Student: The target is a tetratricopeptide repeat protein from Actinomycetes: MLLWPIRWRTPRAAIDLGDRLSSRGDLDGALRAFQRAMDSNDYHCRPGGAWWMANLLKRQGDRDAAQACYQRAIDSRHEAWAPRAATDLADMLIEQGHTAMACSYYQLAITYGDPANPDSIWARRAQERLDALLARPDD

The starting nanobody, numbered sequentially along its chain, is: QVQLQESGGGLVQPGGSLRLSCAASGSVGSIILMGWYRQPPGKQREWVATINDLGRTAYADSVKGRFAISRDNAKNTVYLQMNDLKPEDTAVYYCNALERGPLSWGQGTQVTVSS

Computed backbone of the complex, before any changes:
Amino acid sequence: MLLWPIRWRTPRAAIDLGDRLSSRGDLDGALRAFQRAMDSNDYHCRPGGAWWMANLLKRQGDRDAAQACYQRAIDSRHEAWAPRAATDLADMLIEQGHTAMACSYYQLAITYGDPANPDSIWARRAQERLDALLARPDD
Amino acid sequence: QVQLQESGGGLVQPGGSLRLSCAASGSVGSIILMGWYRQPPGKQREWVATINDLGRTAYADSVKGRFAISRDNAKNTVYLQMNDLKPEDTAVYYCNALERGPLSWGQGTQVTVSS
């Protein structure tokens, strides 16, 4: 008899499960759980699941798959997840030496921020990273 | 592959104005970000302004209040209105566009601010 709680079947519960499974080293279980959130109709959990899956794939070294998942979160235009995913994708592009493309994704993160909360953490982080890339010696 | 063509560069006196245009063609999807960069003589390319597909903008500190970026989505064209121009604004100005995946650059247009 399966004794999982009823909230286990929600998109939020799928993200929470994926996080726990990832922390225990169950990669396949975590990916399936995040995919369930990405396949949902939930406005918040669909892009959130994509972000979680992207981070797991990045940690596993699958940068092409990670980029695709970050792009799904970005495509949602979600006020929190889109700038967060754009920032994390830009960071990954910097590690690969793709500085010009990274700058564009930082700019995207800045401009996708919530206009009601223009100082969101993720937009501010993207701005800090962009400023660091653009900093010049005053020689 | 998106192709970009800048226009509107030229010679202008300090305090003058200029409007750059950049038309995009060959898009196979949505262009989610368009922007302007510039390369001053002997210096590295630097960011100027950016506009996303929702019409929201961001500017480098050195141009805030003087430059305005705008976008005509029906024409896939971005504009840079440059006011109160200074000799330090002298540069080759490049347009870029981020479609999902590739980043594309124009060939550049020269802006010279001189007496």

Every structure and binding effect here is predicted by computation rather than measured.

The first candidate mutates the binder with T57V in CDR2 and G101I in CDR3. T57 grazes target T111, and G101 grazes target M101 and Y105. Would this count as affinity maturation?

Tutor: No, it erodes predicted affinity, and no reliable pose emerges. Either new side chain could be responsible. The starting design remains the reference.

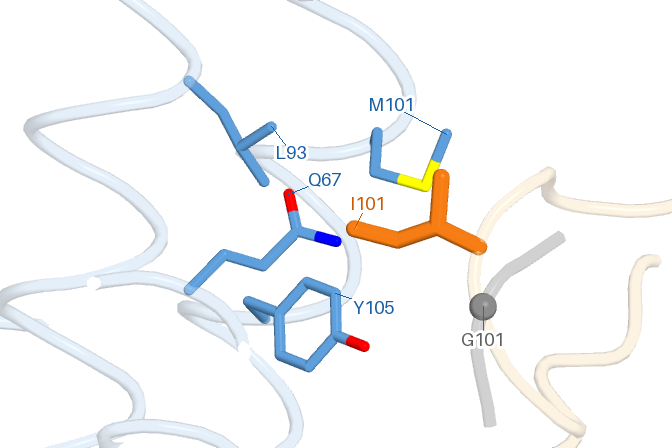
G101I near target Q67, L93, M101 and Y105, with the old side chain gray, the new one orange and target residues blue. Only one of the repeated predictions is pictured each time, with dashes for its possible hydrogen bonds; a bond that most other predictions lack is treated as absent in the text.

Student: Are S30G in CDR1 and R56G in CDR2 harmful or helpful? S30 has no lasting contact, while R56 lies against target T111 and hydrogen-bonds to the backbone of Y112 and G113.

Tutor: Very helpful, the predictions say, and this becomes the reference. G56 only brushes T111 and G30 stays uninvolved, but binder L33, T50 and A58 gain packing on target Q107, T111 and I110, respectively. Shedding the long arginine may let the binder settle closer, though neither mutation is tried alone.

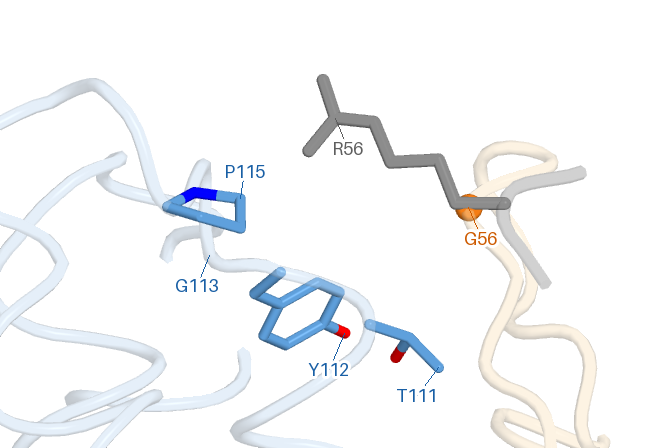
R56G beside target T111, Y112, G113 and P115.

Student: What does P102L do to affinity? This CDR3 proline makes no consistent target contact.

Tutor: It raises predicted affinity and joins the reference. L102 only skims target M101, which hardly explains the gain. Removing proline's backbone constraint may help the loop.

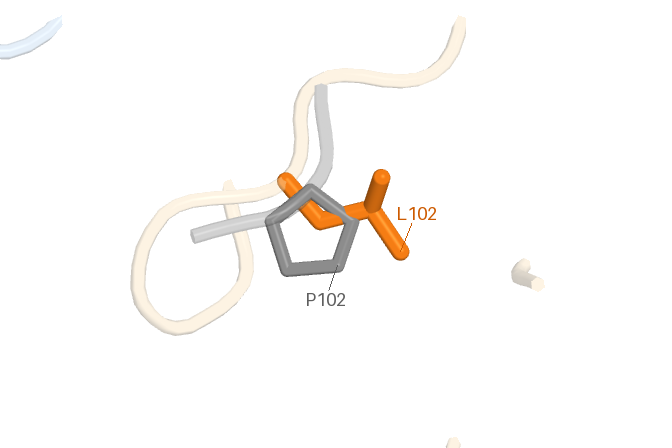
P102L, with no target residue near enough to draw.

Student: Explain what N52L and G101V do to binding. N52 in CDR2 packs against and hydrogen-bonds to target T111, and G101's backbone now hydrogen-bonds to target Y105.

Tutor: They severely impair predicted binding, leaving no trustworthy pose. Leucine cannot reproduce asparagine's side-chain hydrogen bond. Valine, like the earlier isoleucine, branches close to the backbone and might strain the loop. The two effects cannot be separated.

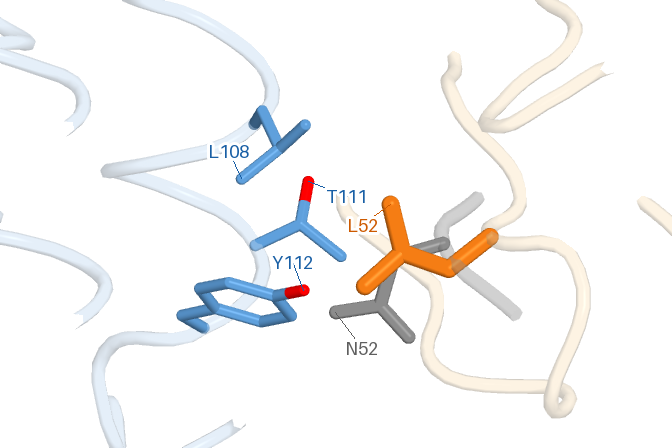
N52L beside target L108, T111 and Y112.

Student: Would G56A with A58T mature affinity? In CDR2, G56 brushes target T111 and A58 rests on target I110.

Tutor: No, predicted affinity erodes sharply. A56 packs on T111, and T58 on both I110 and T111, while binder W47 loses target L130. Extra bulk here may shift the binder off its seat, so added contact need not mean better fit.

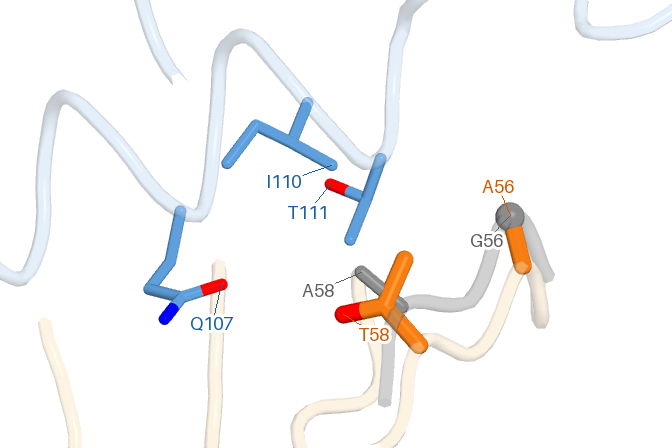
A58T and G56A beside target Q107, I110 and T111.

Student: Are R100Y and L103G in CDR3 harmful or helpful? R100 leans on target Q71, and L103 on target A100.

Tutor: Neither, apparently, in the predictions, so the reference stands. Y100 grazes target Q71 and D75, and G103 grazes target M101. Binder I32 gains target I74, R77 and L108, while L33 loses S104 and Q107. These shifts may cancel out.

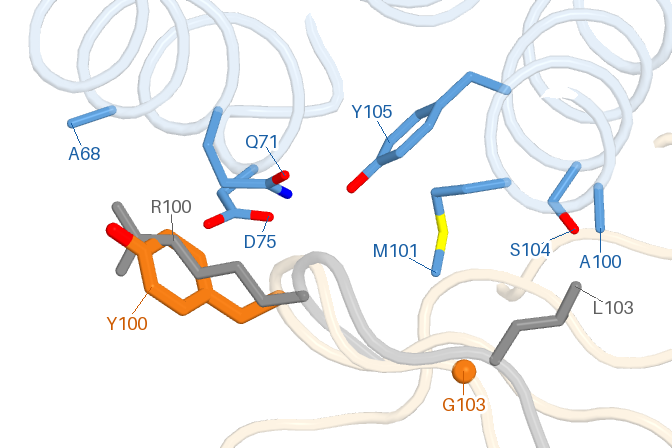
R100Y and L103G near target Q71, D75, A100 and M101.

Student: What does L54G do to affinity? This CDR2 leucine packs against target R77.

Tutor: Nothing meaningful; predicted affinity holds steady. G54 makes no lasting contact, suggesting that the leucine's packing contributes little. The reference keeps L54.

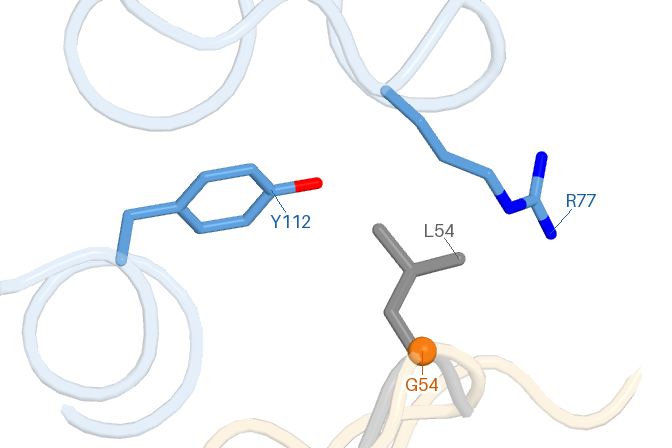
L54G beside target R77 and Y112.

Student: Explain what T50A and D53Y in CDR2 do. T50 packs on and hydrogen-bonds to target Q107, and D53 forms a salt bridge with target R77.

Tutor: They leave predicted binding about unchanged and are not kept. A50 loses the hydrogen bond, but binder W47 forms one with Q107. Y53 packs against R77 and hydrogen-bonds to target Y112 and the backbone of I74. The new interactions plausibly compensate for the old.

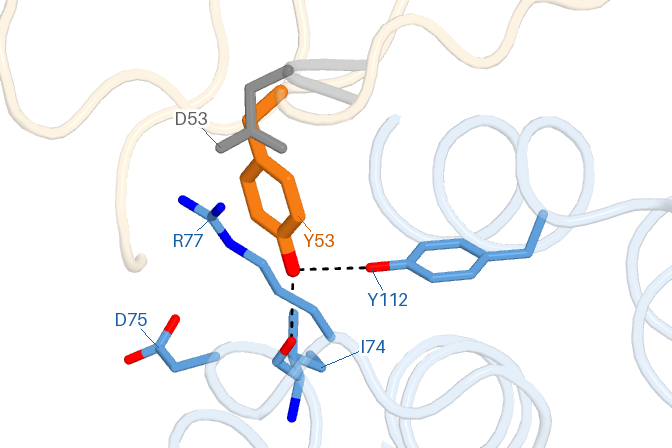
D53Y among target I74, D75, R77 and Y112.

Student: Would L33H with N96F mature affinity? L33 in CDR1 sits against target S104, Q107 and L108, and N96 in CDR3 just reaches S104.

Tutor: No, predicted affinity falls steeply, and the pose becomes uncertain. Histidine brings a polar ring to a spot that leucine seems to fit snugly, and phenylalanine adds bulk nearby. Either could disrupt packing on this helix.

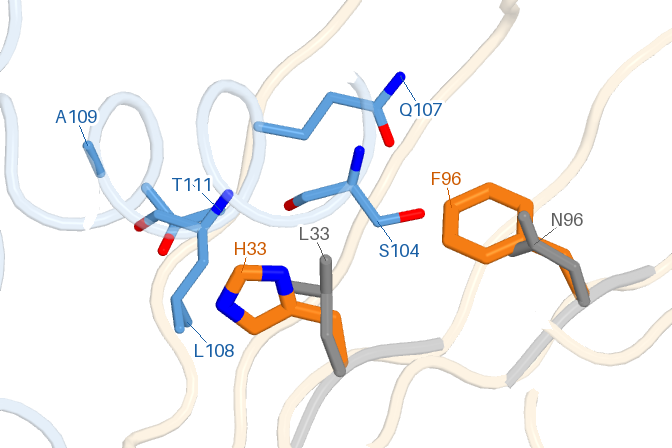
L33H and N96F, overlaid on the earlier design's pose, near target S104, Q107, L108 and T111.

Student: Are R100Q and L103Y harmful or helpful? Again, the original residues touch target Q71 and A100, respectively.

Tutor: Harmful, according to the predictions. Q100 scarcely reaches Q71, and Y103 packs on target M101. Binder I32 gains target R77 and L108, but L33 loses S104, and G101 loses its hydrogen bond to Y105. The large tyrosine may displace CDR3, though the glutamine could also contribute.

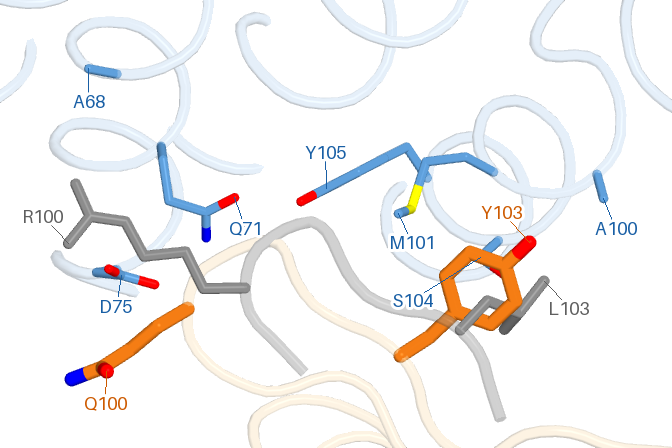
L103Y and R100Q near target Q71, A100, M101 and Y105.

Student: What do L33F and D53G do to affinity? L33 contacts target S104, Q107 and L108, and D53 pairs with target R77.

Tutor: They lower predicted affinity greatly, with no dependable pose. Phenylalanine may be too large for leucine's place, and glycine, unlike the earlier tyrosine, offers nothing to replace the salt bridge. Both replacements of L33 accompany large losses, but each comes with a second mutation.

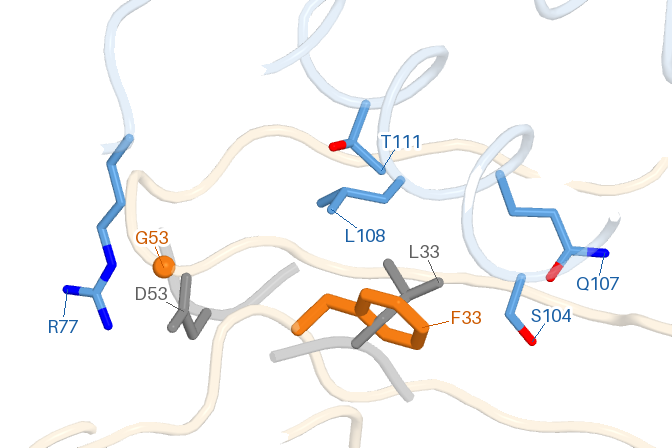
L33F and D53G near target R77, S104, Q107 and L108.

Student: Explain what L98G does. This CDR3 leucine packs on target S104 and Y105.

Tutor: It strongly impairs predicted binding. G98 has no stable contact, binder L33 loses target Q107, and L103 shifts from target A100 to S104. This lone mutation shows that L98 matters, probably as a hydrophobic anchor that also positions its neighbors.

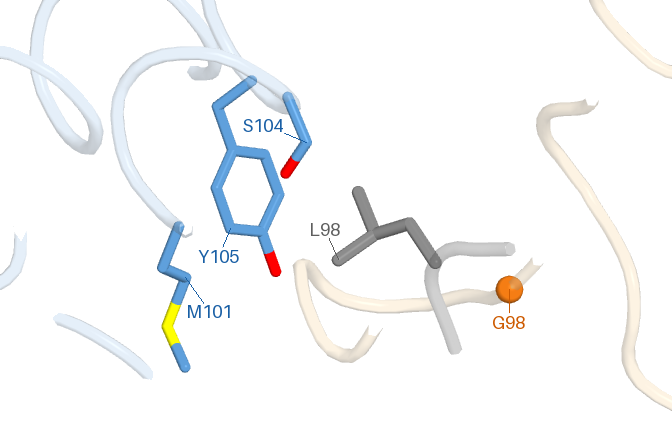
L98G beside target M101, S104 and Y105.

Student: Would T50S with R100P mature affinity? T50 packs on and hydrogen-bonds to target Q107, and R100 rests on target Q71.

Tutor: Yes, predicted affinity improves, making this the reference. S50 retains the hydrogen bond and P100 still packs on Q71. Binder I32 gains target L108, A58 gains T111, and framework Q44 hydrogen-bonds to D138. Serine may ease the fit while proline steadies the loop, but the credit belongs to the pair.

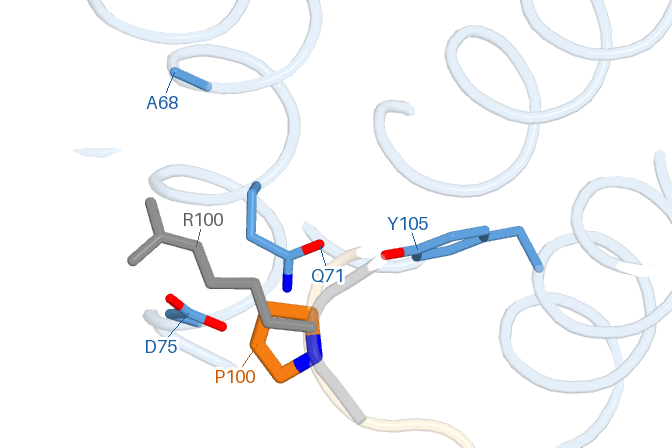
R100P near target A68, Q71, D75 and Y105.

Student: Are T57K and A58E harmful or helpful? T57 grazes target T111, and A58 packs on I110 and T111.

Tutor: Harmful, the predictions indicate. Both positions keep their contacts, and binder N52 even gains packing on target Y112 and a hydrogen bond to T111's backbone, so contacts do not explain the loss. A charged glutamate may sit poorly against hydrophobic I110.

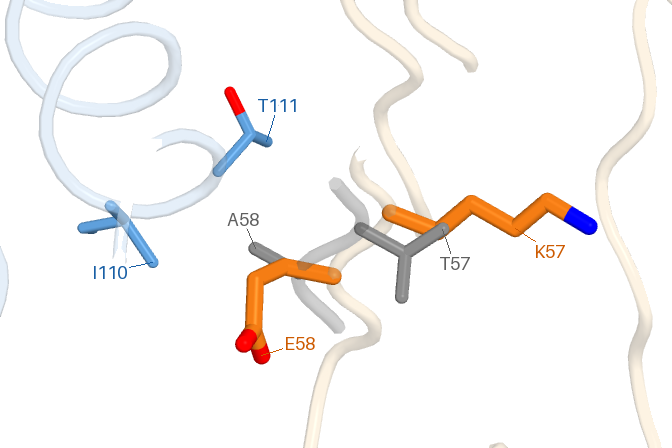
A58E and T57K beside target I110 and T111.

Student: What do I32L and G101M do to affinity? I32 in CDR1 packs on target L108, and G101's backbone hydrogen-bonds to target Y105.

Tutor: Nothing meaningful is predicted, so the reference stays. L32 adds target I74. The new methionine keeps the backbone bond and packs on target Q67, L93, M101 and Y105, but binder S50 loses its bond to Q107, perhaps offsetting this. Position 101 can apparently accommodate a flexible, unbranched side chain.

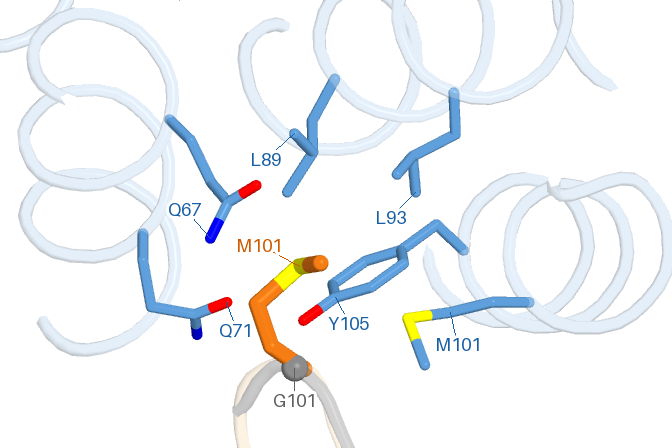
G101M among target Q67, L93, M101 and Y105.

Student: Which design is best overall?

Tutor: The one carrying S30G, T50S, R56G, R100P and P102L. It has a confidently modelled interface and is predicted to bind far better than the start: QVQLQESGGGLVQPGGSLRLSCAASGSVGGIILMGWYRQPPGKQREWVASINDLGGTAYADSVKGRFAISRDNAKNTVYLQMNDLKPEDTAVYYCNALEPGLLSWGQGTQVTVSS

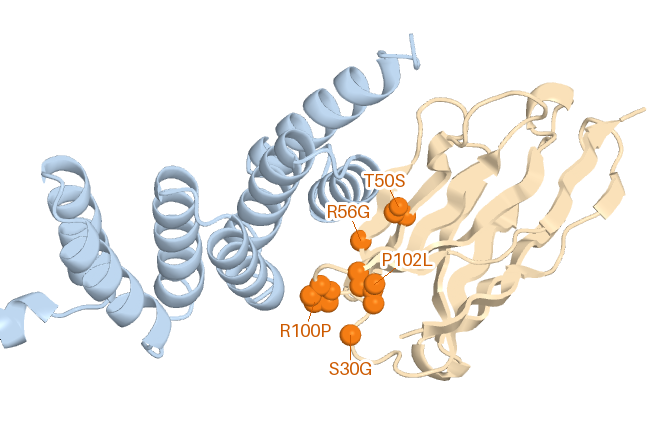
The final complex, with the target pale blue, the binder pale orange and side chains that differ from the start as orange spheres.

Student: What does this target want from a binder?

Tutor: The predictions favor close packing along the target helix from A100 to Y112. Binder L98, against target S104 and Y105, has the clearest support, and leucine also appears to suit position 33, against S104, Q107 and L108. Polar groups serve the rest: binder Y37 and S50 hydrogen-bond to target Q107, N52 to T111, and G101's backbone to Y105. Target R77 accepts aspartate or, alongside T50A, tyrosine at binder position 53, while L54 seems dispensable.

The favored designs keep G56 and A58 small beside target I110 and T111, and carry P100 and L102 in CDR3. Avoid stripping away L98. With less certainty, since these mutations come in pairs, avoid rings at 33, a nonpolar residue at 52, valine or isoleucine at 101, tyrosine at 103, and added bulk or charge from 56 to 58.